# Side-chain recognition between a nanobody and Yersinia DNA polymerase V

A protein surface that mixes charged and nonpolar groups poses a double problem: a partner must cover the hydrocarbon while replacing the hydrogen bonds to water that nearby polar groups give up. The site considered here, on DNA polymerase V from Yersinia (possibly a single domain of it), was such a surface, spread across helices, strands and loops. Variants of a nanobody were compared against it, each made from the best design so far, called the working design. All structures and binding outcomes were computed predictions, and none was measured in an experiment.

Target sequence: MARRQDVPIAFIASIVIEPSGRKVVTTARFITELEKVNHHYSPSQANDYIVRYERNWKLLEEKDNGLNTYFMFNSY

Starting nanobody: QLQLVESGGGLVQAGGSLRLSCTASGSTLLMGWFRQGPGKEREFVAYIVVSGGSTYYADSVKGRFTISRDNAKNTLYLQMNSLKSEDTAVYYCAAEPQYGQYKSVWGKGTRVTVSS

A model of the two together, with the target as the first chain:
């Protein structure tokens, strides 16, 4: 059975680091990591989590299907 | 470098069925279909999460289209039933690579024409 505290762990697991050092999360990668821990989020649910609970992240690209891209803007 | 090759497009009468295929050259986290109709913006059709098998559909295709994947062949399918003229578009396969970059990879597209 999936546990709620696995959600932030899945978010961290979805981070990709660009060659420039910029950290990026895509909604698609986050959903994929969530499924590995038995969380089945829709794009809307995944995006809501990011917006509400991941304070250092900004929208980089938004798509009509909700498979967005976010980047970390404040590393302090 | 991950590559995607679509096939299966063609001409079909309204009410008919067609199955699209997309073979990936490497491991993917998520695969899906988008389409672009004449004079329209590219729009989402469906995607599948590779690890868990969860599927998501645009409202306009729910109940008519089925996305699926053959893990052994690394091949994505889109079964399109009850086709309508508004389904006419170039259909693109897209994937999120498992390794390396975060950016989606796209196929070149396969054309579907639905005549009425």
């Amino acid at each position: 059975m999936a546990r709620r505290q696995d959600v932030p762990i899945a978010f961290i697991a979805s981070i990709v680091i660009e060659p420039s050092g910029r950290k990026v999360v895509t909604t698609a990668r986050f959903i994929t990591e969530l499924e590995k821990v038995n969380h089945h989020y829709s794009p809307s649910q995944a995006n809501d989590y990011i917006v509400r609970y991941e304070r250092n992240w900004k929208l980089l690209e938004e798509k009509d299907n909700g498979l967005n891209t976010y980047f970390m803007f404040n590393s302090y | 470098q991950l590559q995607l090759v679509e096939s299966g497009g063609g001409l079909v009468q309204a009410g008919g069925s067609l199955r699209l295929s997309c073979t990936a050259s490497g491991s993917t986290l998520l695969m899906g279909w988008f389409r672009q109709g004449p004079g329209k913006e590219r729009e989402f059709v469906a995607y599948i999460v590779v690890s868990g098998g969860s599927t998501y559909y645009a409202d306009s295709v729910k109940g008519r289209f089925t996305i699926s994947r053959d893990n052994a062949k690394n091949t994505l399918y889109l079964q399109m039933n009850s086709l309508k003229s508004e389904d006419t578009a170039v259909y693109y396969c897209a994937a999120e690579p498992q390794y390396g970059q975060y950016k989606s990879v796209w196929g070149k597209g396969t054309r579907v024409t639905v005549s009425s």

Residues are numbered sequentially along each chain, without an antibody numbering scheme.

Round 1. Leu29→Ile with Tyr102→Trp gave a better predicted binder, which became the working design. Ile29 lay against target Arg29 and Thr32, as leucine had. Trp102 kept the hydrogen bond to target Glu18 and the contacts with Val24, Thr26 and Thr69, but exchanged Val16 for Leu60. Elsewhere, a few contacts lapsed, while binder Glu96 left target Ala28 to form a hydrogen bond with Thr26 and a salt bridge with Arg29. These polar links may have supplied the gain, which could not be assigned to either substitution alone.

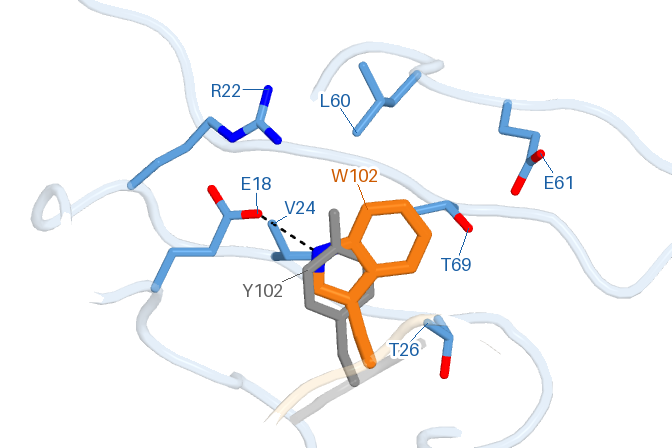
Tyr102→Trp is shown with the old side chain in gray, the new one in orange and target residues, including Glu18, Val24 and Leu60, in blue. The close-ups each come from a single predicted structure, whose polar contacts are dashed; the text goes by what most predictions agree on, which may be fewer bonds.

Round 2. With Ile29→Met and Val49→Thr, predicted affinity fell, and neither was kept. Met29 touched the same target residues as isoleucine, and Thr49 added a hydrogen bond to its contact with target Glu35. Binder Glu96, however, lost its salt bridge to target Arg29, perhaps outweighing the new bond.

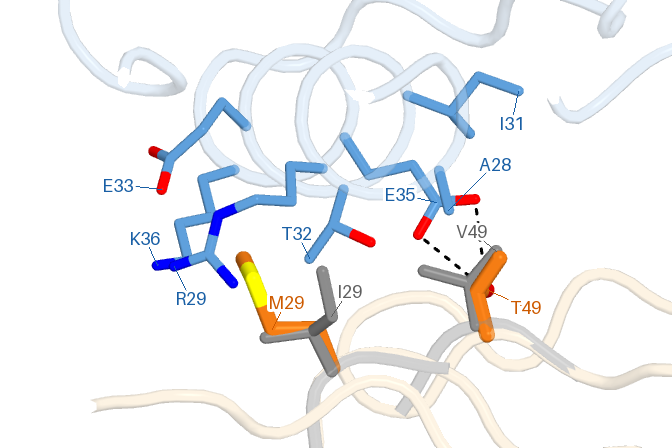
Ile29→Met and Val49→Thr are shown beside target Arg29, Thr32 and Glu35.

Round 3. Glu96→Pro with Trp102→Tyr came out far behind in the prediction and was dropped. The model could not place this variant reliably, so its contacts were unknown. Tyrosine had already been accommodated at position 102 in the starting design, which made proline the likelier cause: it has no carboxylate to offer target Thr26 and Arg29, and it constrains the backbone.

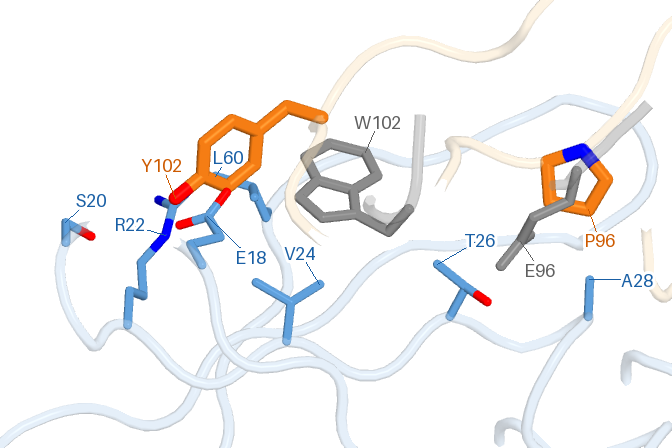
Glu96→Pro and Trp102→Tyr are laid onto the earlier design's pose, near target Glu18, Val24 and Thr26.

Round 4. Ser51→Gln and Glu96→Tyr made the nanobody far less likely to bind, by the model, and were discarded. No dependable arrangement of the complex emerged. Ser51 had only grazed target Thr32 and Glu35, whereas Glu96 had paired with target Arg29, so removal of the negative charge was a plausible cause.

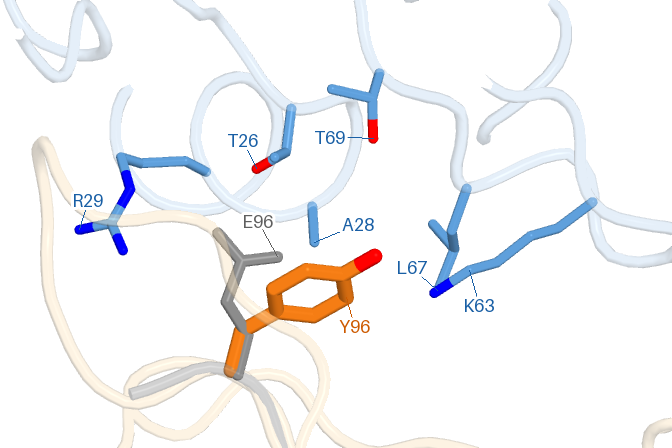
Glu96→Tyr is superimposed on the earlier design's pose, beside target Thr26, Ala28 and Arg29.

Round 5. Leu30→Asn with Glu96→Tyr gave a far poorer predicted binder, also set aside. Its position on the target was again uncertain. Leu30 had covered target Ala28 and Leu67, nonpolar partners ill suited to an amide, but the change common to rounds 3 to 5 was the loss of Glu96.

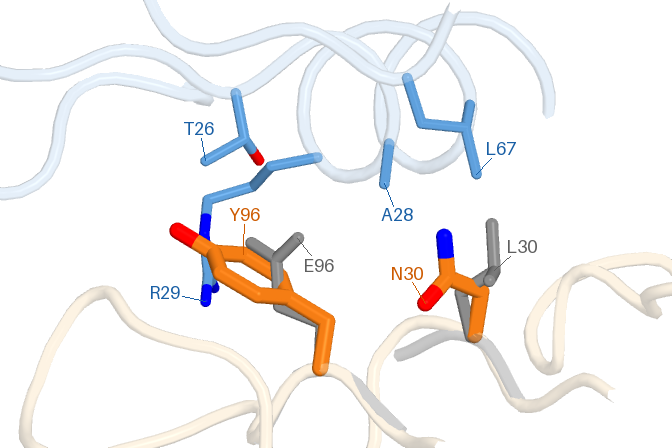
Leu30→Asn and Glu96→Tyr are laid onto the earlier design's pose, with target Thr26, Ala28, Arg29 and Leu67.

Round 6. After Tyr47→Asn alone, predicted binding was far weaker, and tyrosine was retained. Its ring had rested against target Pro43 and Leu67, while the variant had no trustworthy placement. A short, polar amide probably could not span those nonpolar side chains.

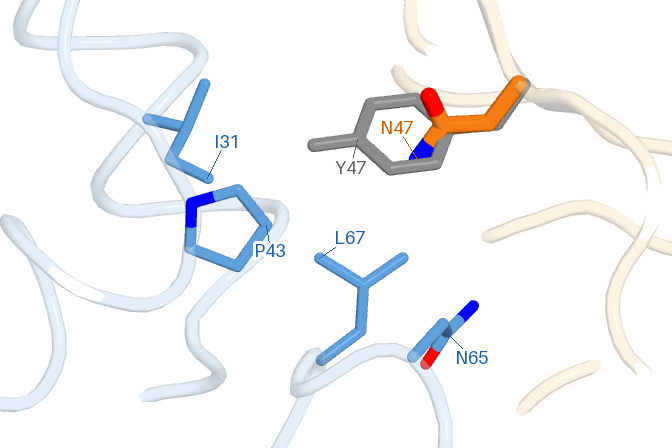
Tyr47→Asn is overlaid on the earlier design's pose, near target Pro43, Asn65 and Leu67.

Round 7. Glu96→Asp with Ser104→Ala lowered predicted affinity sharply, leaving the working design unchanged. The model settled on no convincing complex. Ser104 had merely brushed target Lys63, which directed suspicion to position 96. Aspartate keeps the charge but is one methylene shorter, so reaching target Thr26 and Arg29 may have required the full length of glutamate.

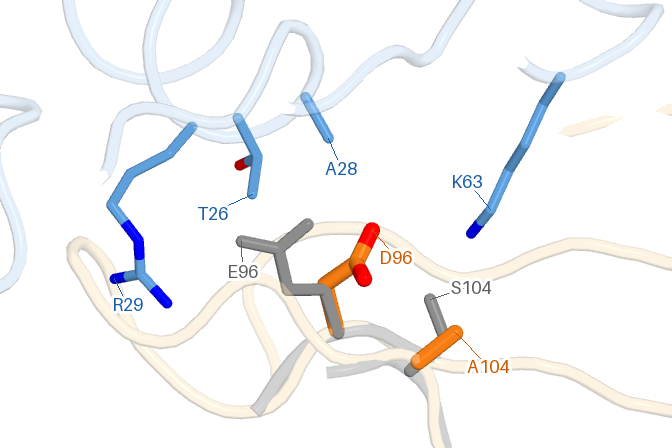
Glu96→Asp and Ser104→Ala are laid onto the earlier design's pose, with target Thr26, Arg29 and Lys63.

Round 8. Leu30→Tyr left predicted binding about the same and was not adopted. The ring met target Ala28 and Leu67 just as leucine had, suggesting that either side chain could cover this patch in that background.

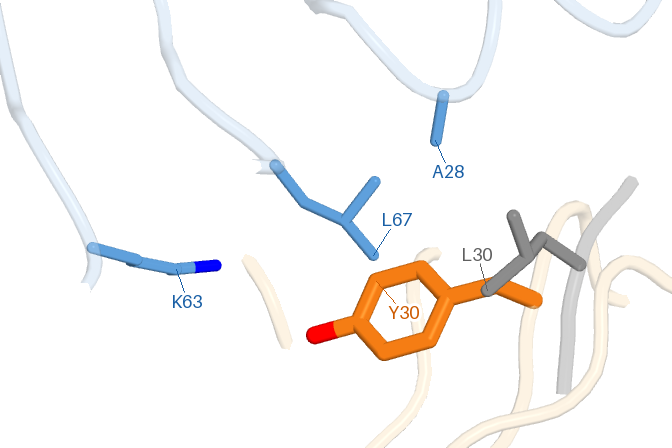
Leu30→Tyr is shown beside target Ala28, Lys63 and Leu67.

Round 9. Val49→Ile with Trp102→Tyr came out ahead in the prediction, and both were carried forward. Valine had pressed against target Glu35, whereas isoleucine lightly touched Ala28, Ile31, Thr32 and Glu35. Tyr102 regained target Val16 in place of Leu60 and kept the hydrogen bond to Glu18. Either change might have improved the fit, and the contacts did not distinguish them.

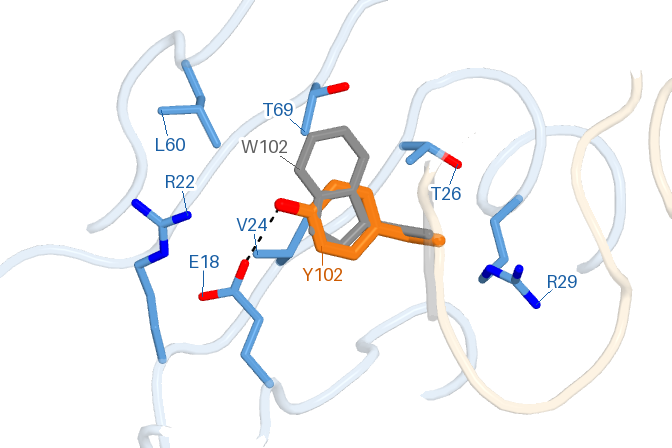
Trp102→Tyr is shown among target Glu18, Val24, Thr26, Leu60 and Thr69.

Round 10. Leu30→Tyr, now in the presence of Ile49 and Tyr102, raised predicted affinity greatly and entered the working design. Position 30 still contacted target Ala28 and Leu67, and the gains lay elsewhere: binder Tyr47 met target Pro43, binder Ser51 met target Thr32, and the backbone of binder Gln101 formed a hydrogen bond with target Arg29. The larger ring may have adjusted the seating of the whole nanobody. The contrast with round 8 showed that the value of this substitution depended on the surrounding sequence.

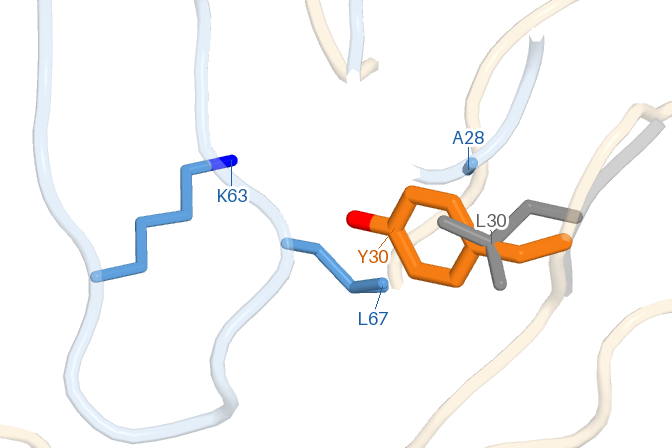
Leu30→Tyr is shown with target Ala28, Lys63 and Leu67 around it.

Round 11. Tyr30→Ser and Ser51→Thr produced a much poorer predicted binder and were not kept. Ser30 scarcely reached target Ala28 and lost Leu67, while Thr51 gave up serine's hydrogen bond to target Glu35 and its close contact with Thr32. Binder Tyr47 also lost its contact with target Pro43 and a hydrogen bond to the Asn65 backbone. Both uncovered nonpolar surface and missing hydrogen bonds could have contributed.

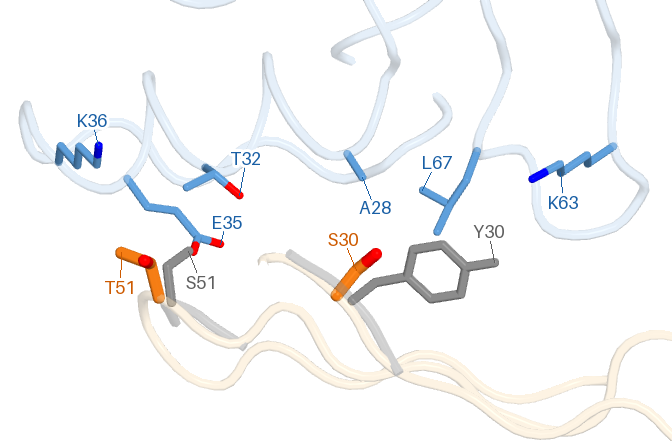
Tyr30→Ser and Ser51→Thr are shown near target Ala28, Thr32, Glu35 and Leu67.

Round 12. With Tyr47→Leu and Ser51→Asn, predicted binding was far weaker, so the working design stood. Leu47 still touched target Asn65 and Leu67, but missed Pro43 and had no hydroxyl for the Asn65 backbone. Asn51 stayed against target Thr32 without bonding to Glu35. Hydrogen bonds from binder Gly52, Gln101 and Ser104 also disappeared, suggesting a disturbance across the interface.

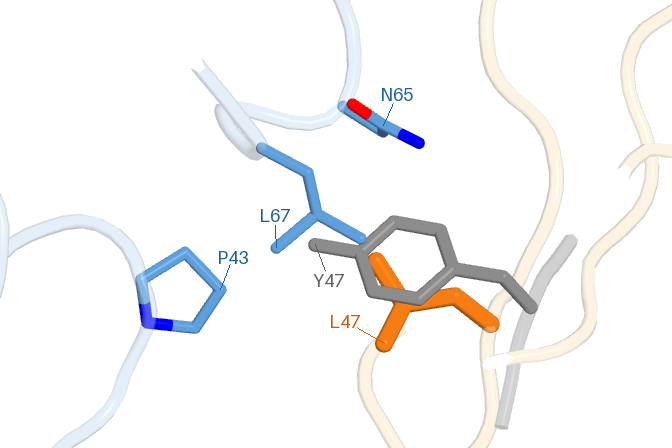
Tyr47→Leu is shown beside target Pro43, Asn65 and Leu67.

Round 13. Ile29→Leu with Gly52→Ser finished about level in the prediction and was not carried forward. Leu29 added target Thr32 to its contacts with Ala28 and Arg29, while Ser52 lost glycine's backbone hydrogen bond to target Glu35. Binder Tyr30, Ser51 and Gln101 also shed contacts. Gains and losses may have offset one another.

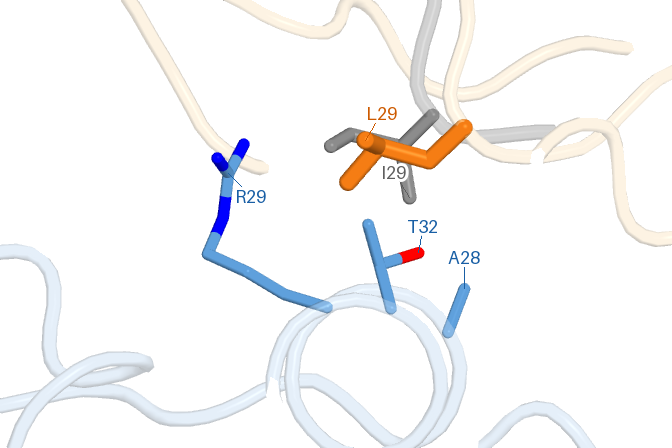
Ile29→Leu is shown with target Ala28, Arg29 and Thr32.

Round 14. Tyr102→Ala made binding less likely, by the model, and tyrosine stayed. The ring had lain across target Val16, Glu18, Val24, Thr26 and Thr69, with a hydrogen bond to Glu18. Alanine touched only target Val16 and Arg29. A methyl group presumably left much of this strand surface uncovered, and it could not replace the hydrogen bond.

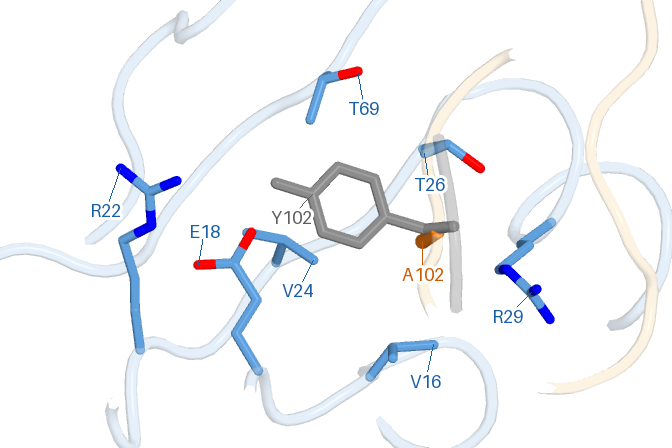
Tyr102→Ala is shown among target Val16, Glu18, Val24, Thr26 and Thr69.

Round 15. Ser51→His with Glu96→Gln caused a steep fall in predicted affinity, and the pair was dropped. Gln96 preserved the hydrogen bond to target Thr26 but, being neutral, formed no salt bridge with Arg29. His51 lay against target Glu35 and Lys36 without serine's hydrogen bond, and binder Tyr47, Gly52 and Ser104 lost interactions too. The result fitted a need for charge at position 96, although histidine may have shared responsibility.

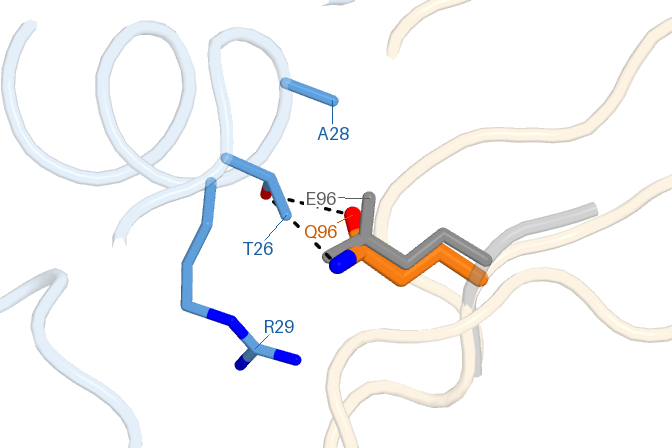
Glu96→Gln is shown beside target Thr26, Ala28 and Arg29.

Round 16. Ile29→Leu and Gln98→Glu left predicted affinity essentially unchanged, and neither was adopted. Leu29 again reached target Thr32, as binder Ser51 and Gln101 lost contacts. Position 98 bonded to target Arg29 through its backbone before and after, and the new carboxylate made no salt bridge, which may explain why the added charge brought no evident benefit.

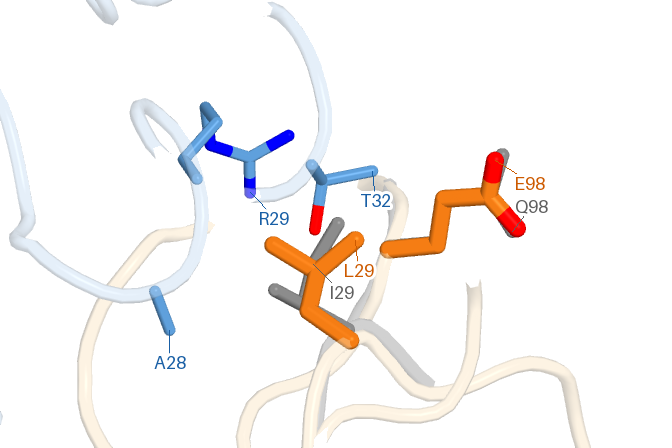
Ile29→Leu and Gln98→Glu are shown near target Ala28, Arg29 and Thr32.

Round 17. Tyr30→Trp with Tyr47→Ala came out far behind in the prediction and was discarded. Trp30 retained target Ala28 and Leu67 and added Lys63. Ala47 lost target Pro43 and the hydrogen bond to the Asn65 backbone, and only skimmed Asn65 and Leu67. In view of rounds 6 and 12, removal of Tyr47 was the likelier cause, although tryptophan was not tested alone.

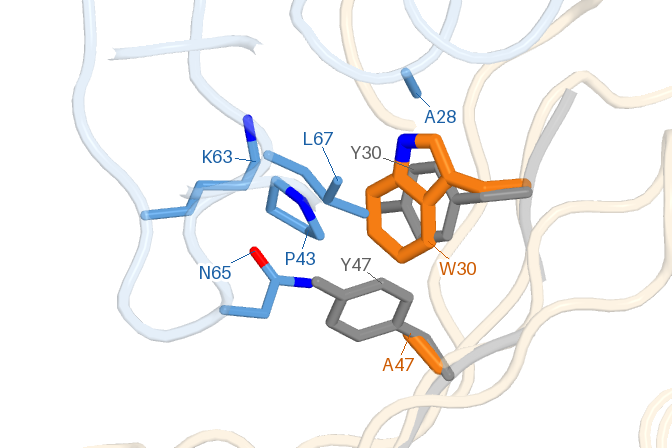
Tyr30→Trp and Tyr47→Ala are shown with target Ala28, Pro43, Lys63, Asn65 and Leu67.

The best design overall was that of round 10, a far better predicted binder than the start, from which it differed by Leu29→Ile, Leu30→Tyr and Val49→Ile. Its interface was modelled with confidence.

Final nanobody: QLQLVESGGGLVQAGGSLRLSCTASGSTIYMGWFRQGPGKEREFVAYIIVSGGSTYYADSVKGRFTISRDNAKNTLYLQMNSLKSEDTAVYYCAAEPQYGQYKSVWGKGTRVTVSS

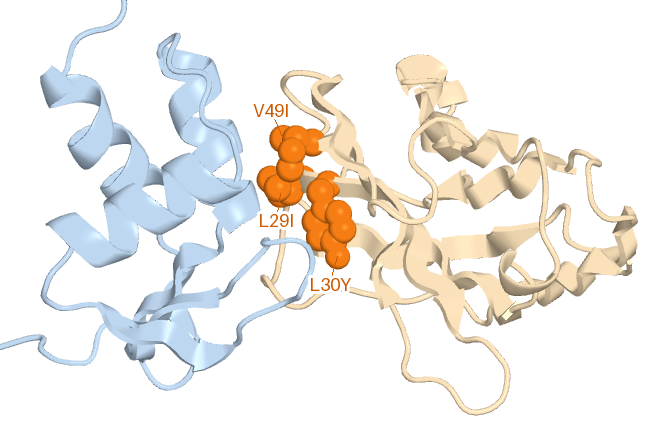
The whole final complex is shown with the target in pale blue, the binder in pale orange and the side chains that differ from the start as orange spheres.

The predictions favored a binder that combined aromatic cover with a well-placed negative charge. Glutamate at binder position 96 had both the length and the charge to engage target Thr26 and Arg29. Every variant lacking it fared far worse, although each carried a second substitution. Tyrosine at binder position 47 covered target Pro43 and Leu67 while bonding to the Asn65 backbone. Position 102 suited an aromatic hydrogen-bond donor, tyrosine or tryptophan, lying across the target strands beside Glu18. Tyrosine at position 30, over target Ala28 and Leu67, surpassed leucine only once binder Ile49 and Tyr102 were present.

Beside target Glu35, the predictions were consistent with a small hydroxyl side chain at binder position 51, though serine was never replaced on its own. Positions 29, 52 and 98 appeared more tolerant of the modest changes in rounds 13 and 16. The changes to avoid, by the model, were shortening or neutralizing Glu96, trading the rings at positions 30, 47 and 102 for small side chains, and probably enlarging Ser51.